# Fitting a nanobody to the S1 domain of polyribonucleotide nucleotidyltransferase

A surface that mixes charged side chains, hydrophobic groups and exposed backbone poses an awkward chemical problem: a binder must match its shape while compensating for the water it strips from polar atoms. The site considered here, on the S1 motif domain of *Anaplasma phagocytophilum* polyribonucleotide nucleotidyltransferase, spreads this mixture across strands, loops and a short helix.

Target sequence: GKIYSGEVCELAKYGAFVTFLGARKGLVHISEIRNEHINAVADVLAVGDKVKVLVIDMDKDHIQLSMR

Starting nanobody (VHH): ELQLVESGGGLVQAGGSLTVSCAASGFTSSIRTLGWSRQAPGKERELVAAITKRGFTIYADTVKGRFTISRDNAKNTLYLQMNSLKPEDTAMYYCAADPEIVLTMSVDAYEYWGQGTQVTVSG

A model of the two together, with the target as the first chain:
């Protein structure tokens, strides 16, 4: 679906946490950052980066995001 | 206000090469992502390639290995080097820009657009 503006709030080895729609928070898994392989999340993203994301899955406790 | 002006389009034979350019002016310091899209007659506009301010690139599968996107941040200029051109690459090529990091292949993610430059591949 729909593309949202968000901001990276935390980095982990497995992905980046992004806030969007005010207080909503989701995870962009490292495999969802771009179509090509990346060695580390921090090579591409930093805390405070403004990003475009899509919601790819949502349940009551987790929002999965993509930047691909 | 941000302005994007494409140039370098033209007629080229299949198998040939061409570089298109996009000059950005105005609020260029806020721009994080620049991209190229194209629209062939009767088709929807599709993203071809994009590059972030730090140099990370994405490409549509249809152009990988043939096209190279690059940017000169000092000159606020975006380039697309197109090699091994095919008649299917015939399209109006549009420069796009966004103040945020965009790594998706969706044209809907981009706020700013140029007027386009025509690339026609014959043969």

Numbering is sequential along each chain and follows no antibody scheme. All structures are computed, and each effect reflects how a structure prediction model rates the interface, with nothing measured.

In the starting model, CDR3 supplies most of the contacts. Its I101 pairs with the backbone of target K50 and K52, its D98 and E100 form salt bridges with K52, and its L103 lies against target I33 and M67. CDR2 meets the target helix and the loop around R34. Each candidate is made from the baseline, the best design so far, and compared with it.

## 1. T104I

The predicted effect of T104I, in CDR3, is positive. Threonine makes a main-chain hydrogen bond with target M67 and also bonds to the backbone of R68. Isoleucine keeps the M67 bond, gives up the other and settles against target I3, K52, V53, L54 and M67. Covering this largely nonpolar patch probably repays the lost polar contact, and T104I joins the baseline.

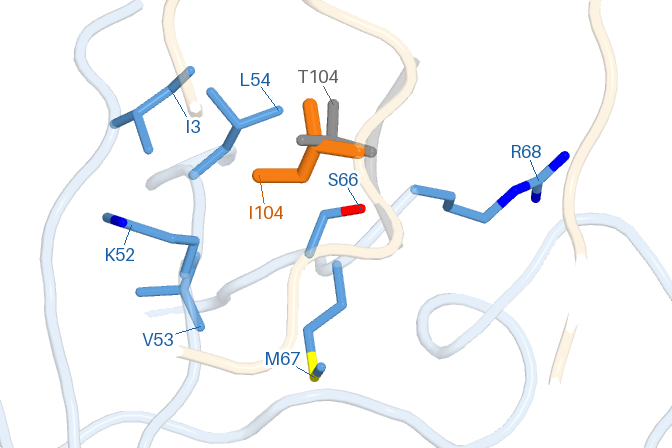
T104I is shown with the old side chain in gray, the new one in orange and target residues, including I3, L54, M67 and R68, in blue. Each close-up shows one of several predicted models, with close polar atoms joined by dashes; a bond that most other predictions lack is treated as absent in the text.

## 2. A109I

Further along CDR3, A109I ranks lower than the baseline. The alanine backbone hydrogen-bonds to target K52, whereas isoleucine leans on I3 and K52 without that bond. Binder R32 gains contact with target K50, but binder I104 loses K52 and V53, suggesting that the added bulk disturbs neighboring packing.

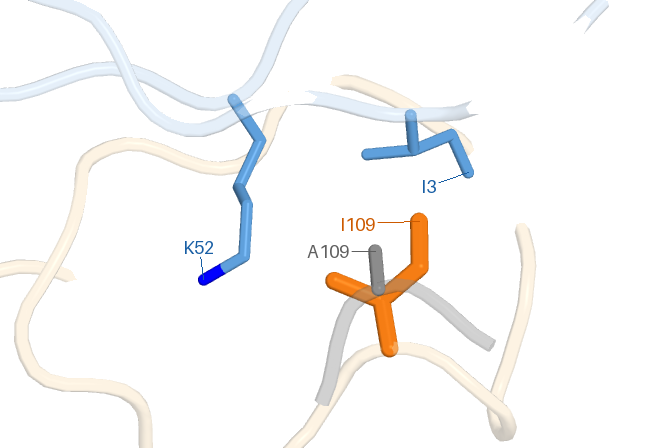
A109I is shown beside target I3 and K52.

## 3. D98I

The CDR3 substitution D98I scores far below the baseline. Aspartate forms a salt bridge with target K52, which a hydrocarbon side chain cannot reproduce, and the model no longer places the nanobody reliably. The charge pair may help position the whole loop.

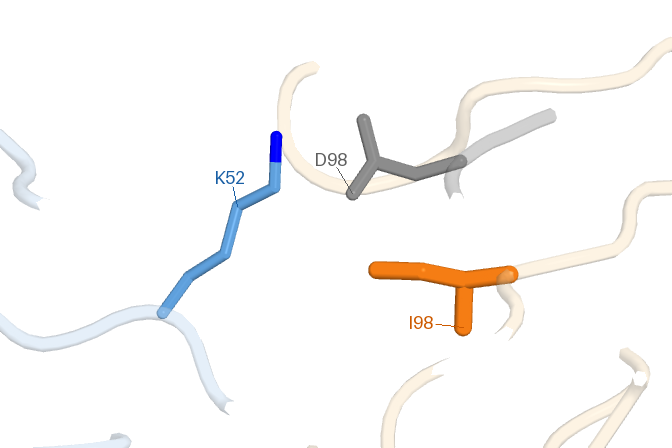
D98I appears with target K52.

## 4. A109D

A109D is computed to be strongly unfavorable. Alanine offers target K52 a backbone hydrogen bond, and an acid might seem a natural addition near that lysine. The variant has no trustworthy docking, however, so its contacts cannot explain the drop.

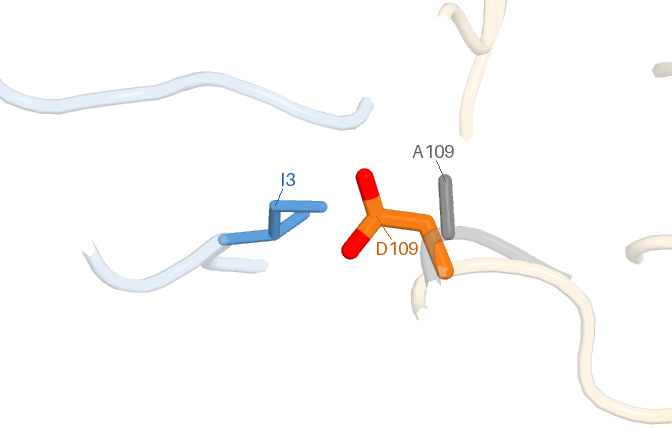
A109D is laid onto the earlier design's pose, near target I3.

## 5. F56V

In CDR2, F56V gives a better predicted binder. Phenylalanine rests on D43 and V44 of the target helix; valine retains V44 and exchanges D43 for the loop residue R34. A compact side chain may fit more comfortably between helix and loop, and it avoids holding an aromatic ring against an acidic residue. F56V is carried forward with T104I.

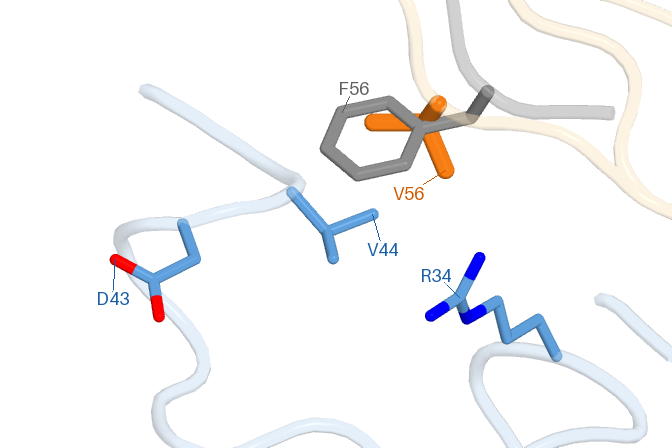
F56V is shown among target R34, D43 and V44.

## 6. L103V

Shortening a CDR3 side chain with L103V has a large negative predicted effect. Leucine spans target I33 and M67, while valine reaches only M67. Both are hydrophobic, so the likely issue is geometry: valine is shorter and branches closer to the backbone.

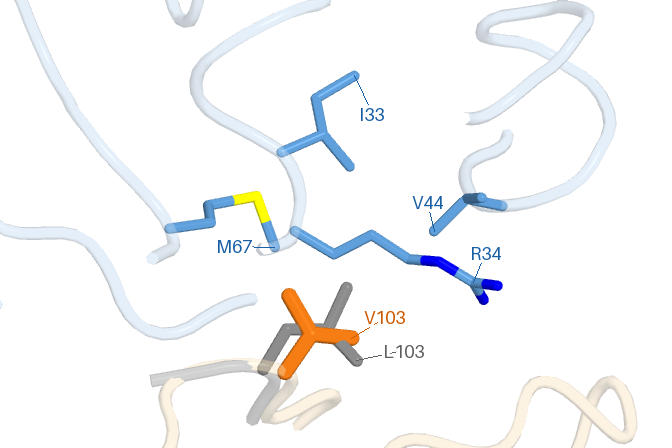
L103V is drawn with target I33, R34, V44 and M67.

## 7. Y110F

Y110F, near the end of CDR3, ranks about level with the baseline and is not retained. Neither ring makes a persistent contact with the target, which is consistent with the hydroxyl mattering little to the interface.

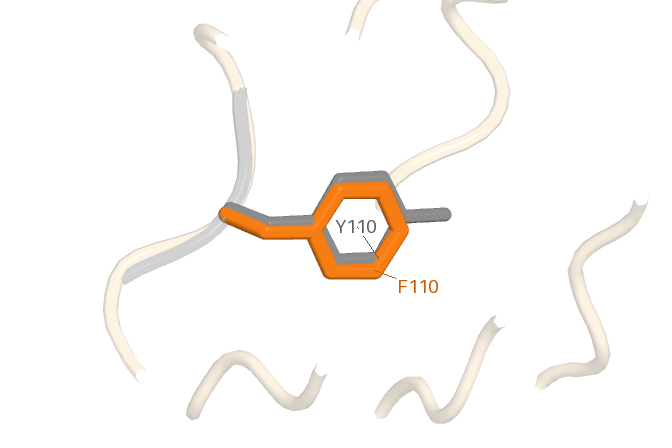
Y110F is shown with no target residue close enough to draw.

## 8. I101T

The candidate carrying I101T in CDR3 scores below the baseline. Threonine preserves the main-chain bonds to target K50 and K52 and still touches V51, but loses isoleucine's contact with D49. Binder R54 also loses its hydrogen bond to the backbone of target V44. The larger, nonpolar side chain may therefore support CDR2 as well as filling its own space.

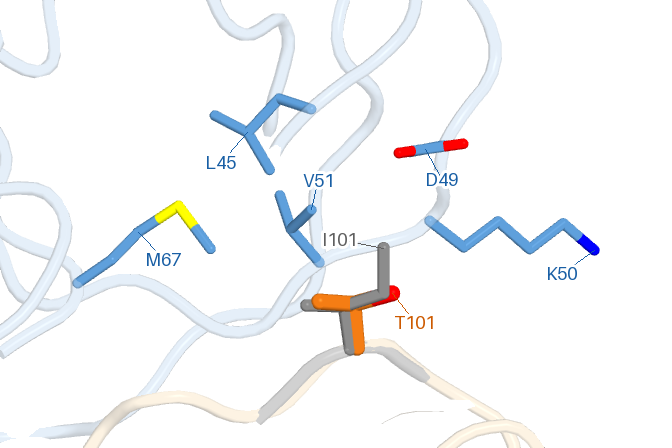
I101T is shown with target L45, D49, K50, V51 and M67.

## 9. I104P

I104P ranks far lower than the baseline. Isoleucine covers the patch around target I3 and L54 and pairs with the M67 backbone; with proline, the model finds no dependable arrangement. Proline lacks an amide hydrogen and restricts the main chain, so it plausibly compromises both pairing and packing.

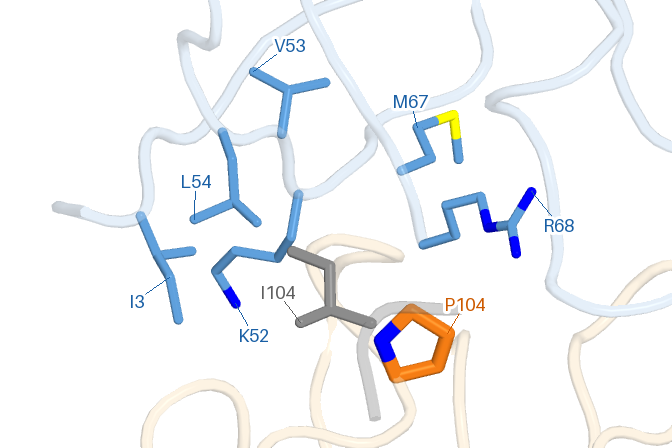
I104P is laid onto the earlier design's pose, with target I3, K52, V53, L54, M67 and R68.

## 10. D98K

Reversing a charge with D98K yields a much poorer predicted binder. The aspartate that pairs with target K52 becomes a residue expected to repel it, and the placement of the nanobody turns uncertain. Since neutral isoleucine also fares badly here, loss of the carboxylate is the simplest shared explanation.

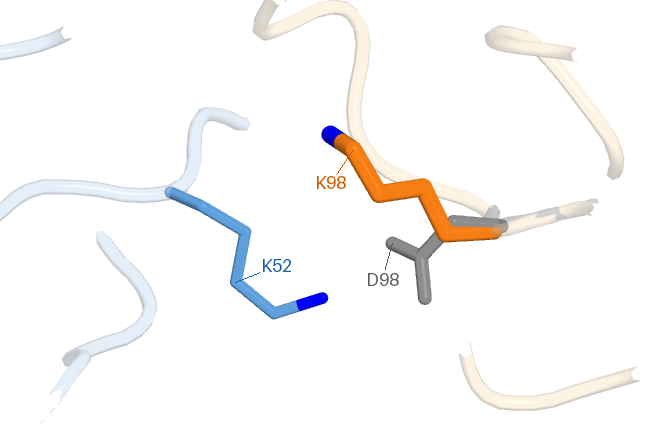
D98K is superimposed on the earlier design's pose beside target K52.

## 11. A109E

The computed effect of A109E is unfavorable. Glutamate keeps alanine's backbone bond to target K52, adds a salt bridge to that lysine and touches target I3. Meanwhile, binder I104 loses contact with target L54. As with A109I, local gains seem to come at the expense of packing at position 104.

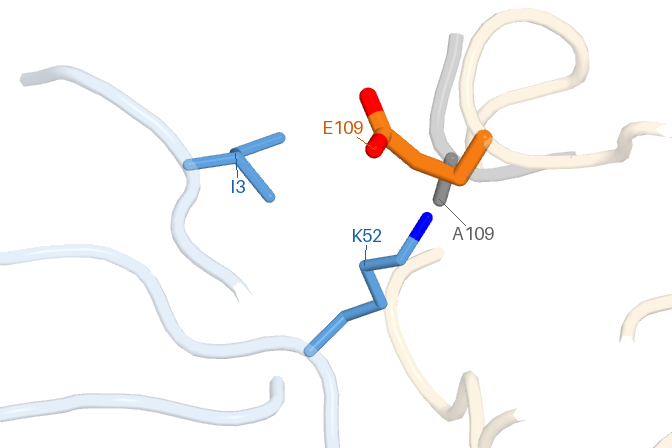
A109E appears next to target I3 and K52.

## 12. I101G

Removing a side chain with I101G puts the candidate far below the baseline. Isoleucine lies against target D49 and V51 while its backbone pairs with K50 and K52. Glycine could make those hydrogen bonds in principle, yet no well-defined complex emerges. Lost packing and added flexibility probably both contribute.

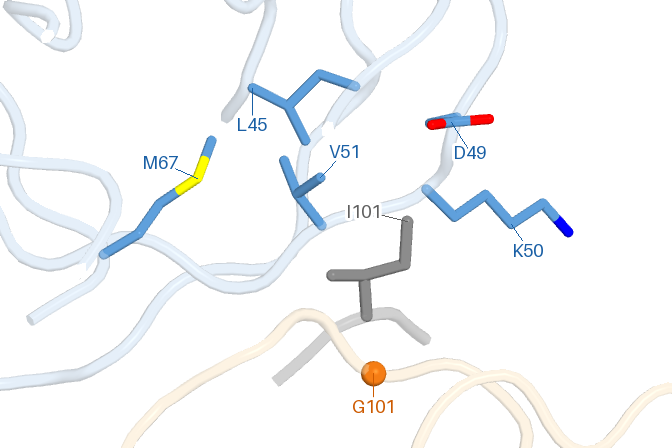
I101G is drawn with target L45, D49, K50, V51 and M67.

## 13. L103P

For L103P, the predicted effect is strongly negative. Leucine's contacts with target I33 and M67 give way to a model too uncertain to interpret. Proline's ring folds back onto the main chain, so it presumably lacks the necessary reach and may also distort the loop.

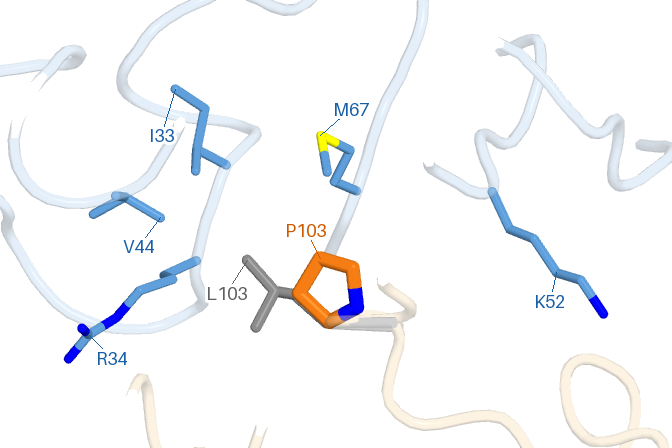
L103P is shown with target I33, R34, V44, K52 and M67.

## 14. I101D

I101D makes a poorer predicted binder. The backbone pairing with target K50 and K52 survives, as does the V51 contact, but a carboxylate now sits near target D49, where isoleucine had nestled. Binder K64 gains contact with target E36, while binder R54 loses its bond to target V44. Repulsion may contribute, although neutral threonine loses the same bond, pointing to missing nonpolar bulk as a common cause.

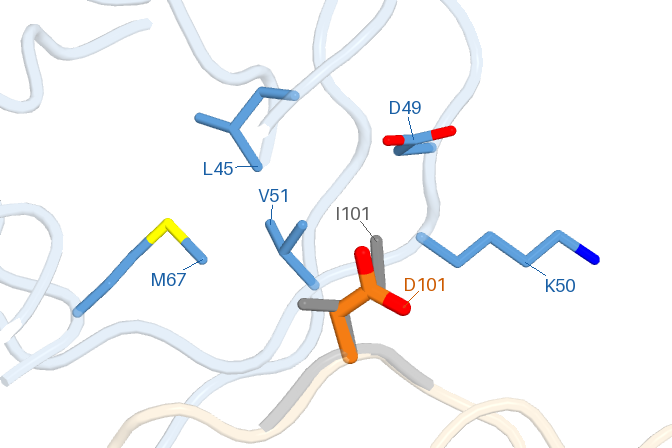
I101D appears among target L45, D49, K50, V51 and M67.

## 15. R32Q

R32Q, in CDR1, scores above the baseline. Arginine only grazes target D49, and glutamine has no lasting target contact. Elsewhere, framework K64 trades its salt bridge with target E36 for simple packing, and binder E100 loses a packing contact with target S5. These changes do not readily explain the gain. R32Q enters the baseline alongside F56V and T104I.

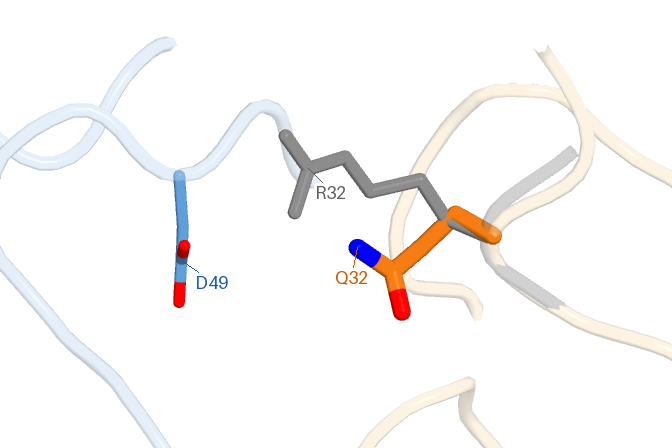
R32Q is shown with target D49.

## 16. I104L

I104L leaves the ranking essentially unchanged. Leucine keeps the main-chain bond to target M67 and the contacts with I3, K52, L54 and M67, exchanging V53 for R68. This patch appears to accept either shape of large aliphatic side chain. The baseline keeps isoleucine.

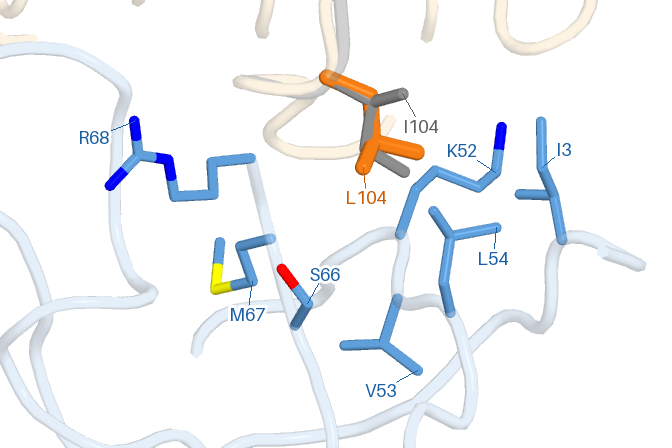
I104L is drawn with target residues including I3, V53, L54, M67 and R68.

## 17. L103I

The isomer swap L103I is computed to be highly unfavorable. In this baseline, leucine touches target I33, R34 and M67; isoleucine retains I33 and M67 alone. Binder I104 exchanges target I3 for R68, binder Y59 loses its backbone bond to target N35, and binder K64 leaves target E36. Isoleucine, like valine, branches at the beta carbon, which suggests that the fit depends on leucine's more distant branch point.

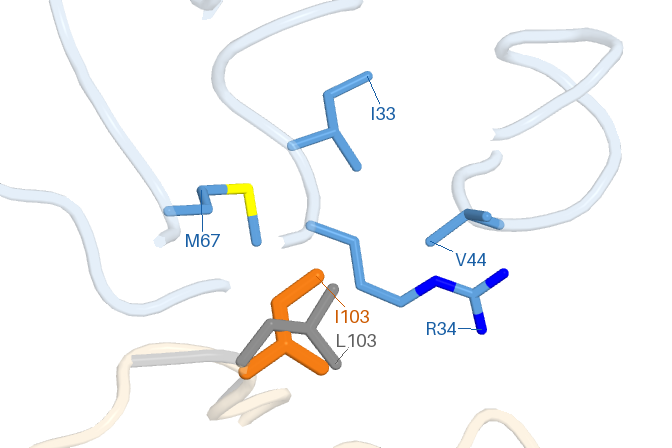
L103I is shown beside target I33, R34, V44 and M67.

## 18. A109D

A109D, now made on a baseline that includes F56V and R32Q, again ranks far lower. Alanine's backbone bond to target K52 is replaced by a glancing contact, and the nanobody shifts. Binder E100 and I101 gain a salt bridge and a packing contact, respectively, with target K50, and binder K64 forms a salt bridge with target E36. In CDR2, however, V56 and I58 leave target R34, and Y59 loses its bond to N35. Aspartate seems hard to accommodate without unsettling the wider interface.

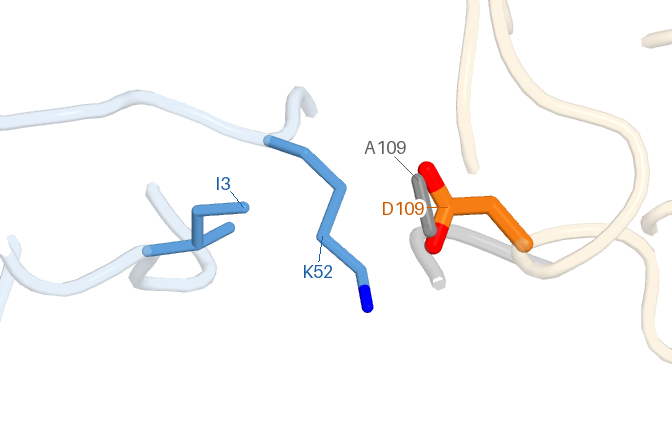
A109D appears with target I3 and K52.

## The highest-ranked design and what the site favors

The best design carries R32Q/F56V/T104I. It ranks far above the start, and its interface is predicted with confidence.

Final sequence: ELQLVESGGGLVQAGGSLTVSCAASGFTSSIQTLGWSRQAPGKERELVAAITKRGVTIYADTVKGRFTISRDNAKNTLYLQMNSLKPEDTAMYYCAADPEIVLIMSVDAYEYWGQGTQVTVSG

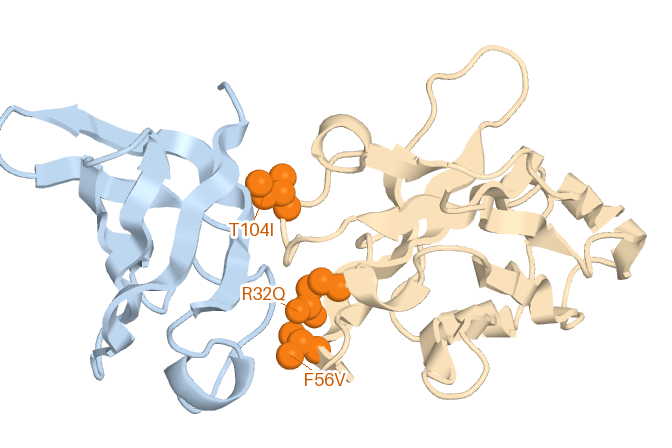
The whole final complex shows the target in pale blue and the binder in pale orange, with the side chains of R32Q/F56V/T104I as orange spheres.

The predictions favor a CDR3 that pairs with the target backbone through positions 101 and 104 and supports those bonds with aliphatic side chains. Isoleucine is preferred at 101 over threonine, aspartate or glycine. Position 103 calls specifically for leucine among the residues tried, reaching target I33, R34 and M67, while 104 accepts isoleucine or leucine against target I3 and L54.

Around target K52, the models favor aspartate at binder position 98 and a small alanine at 109. Binder E100 and V102 also engage that lysine, though neither is varied here. In CDR2, valine is preferred to phenylalanine at 56, amid contacts from R54, T57, I58 and Y59. Glutamine ranks above arginine at binder position 32, for no evident structural reason.

The substitutions to avoid, on these predictions, are those that remove the acid at 98, shrink 101 or make it polar, put a beta-branched residue at 103, introduce proline at 103 or 104, or enlarge 109, even when doing so adds a salt bridge.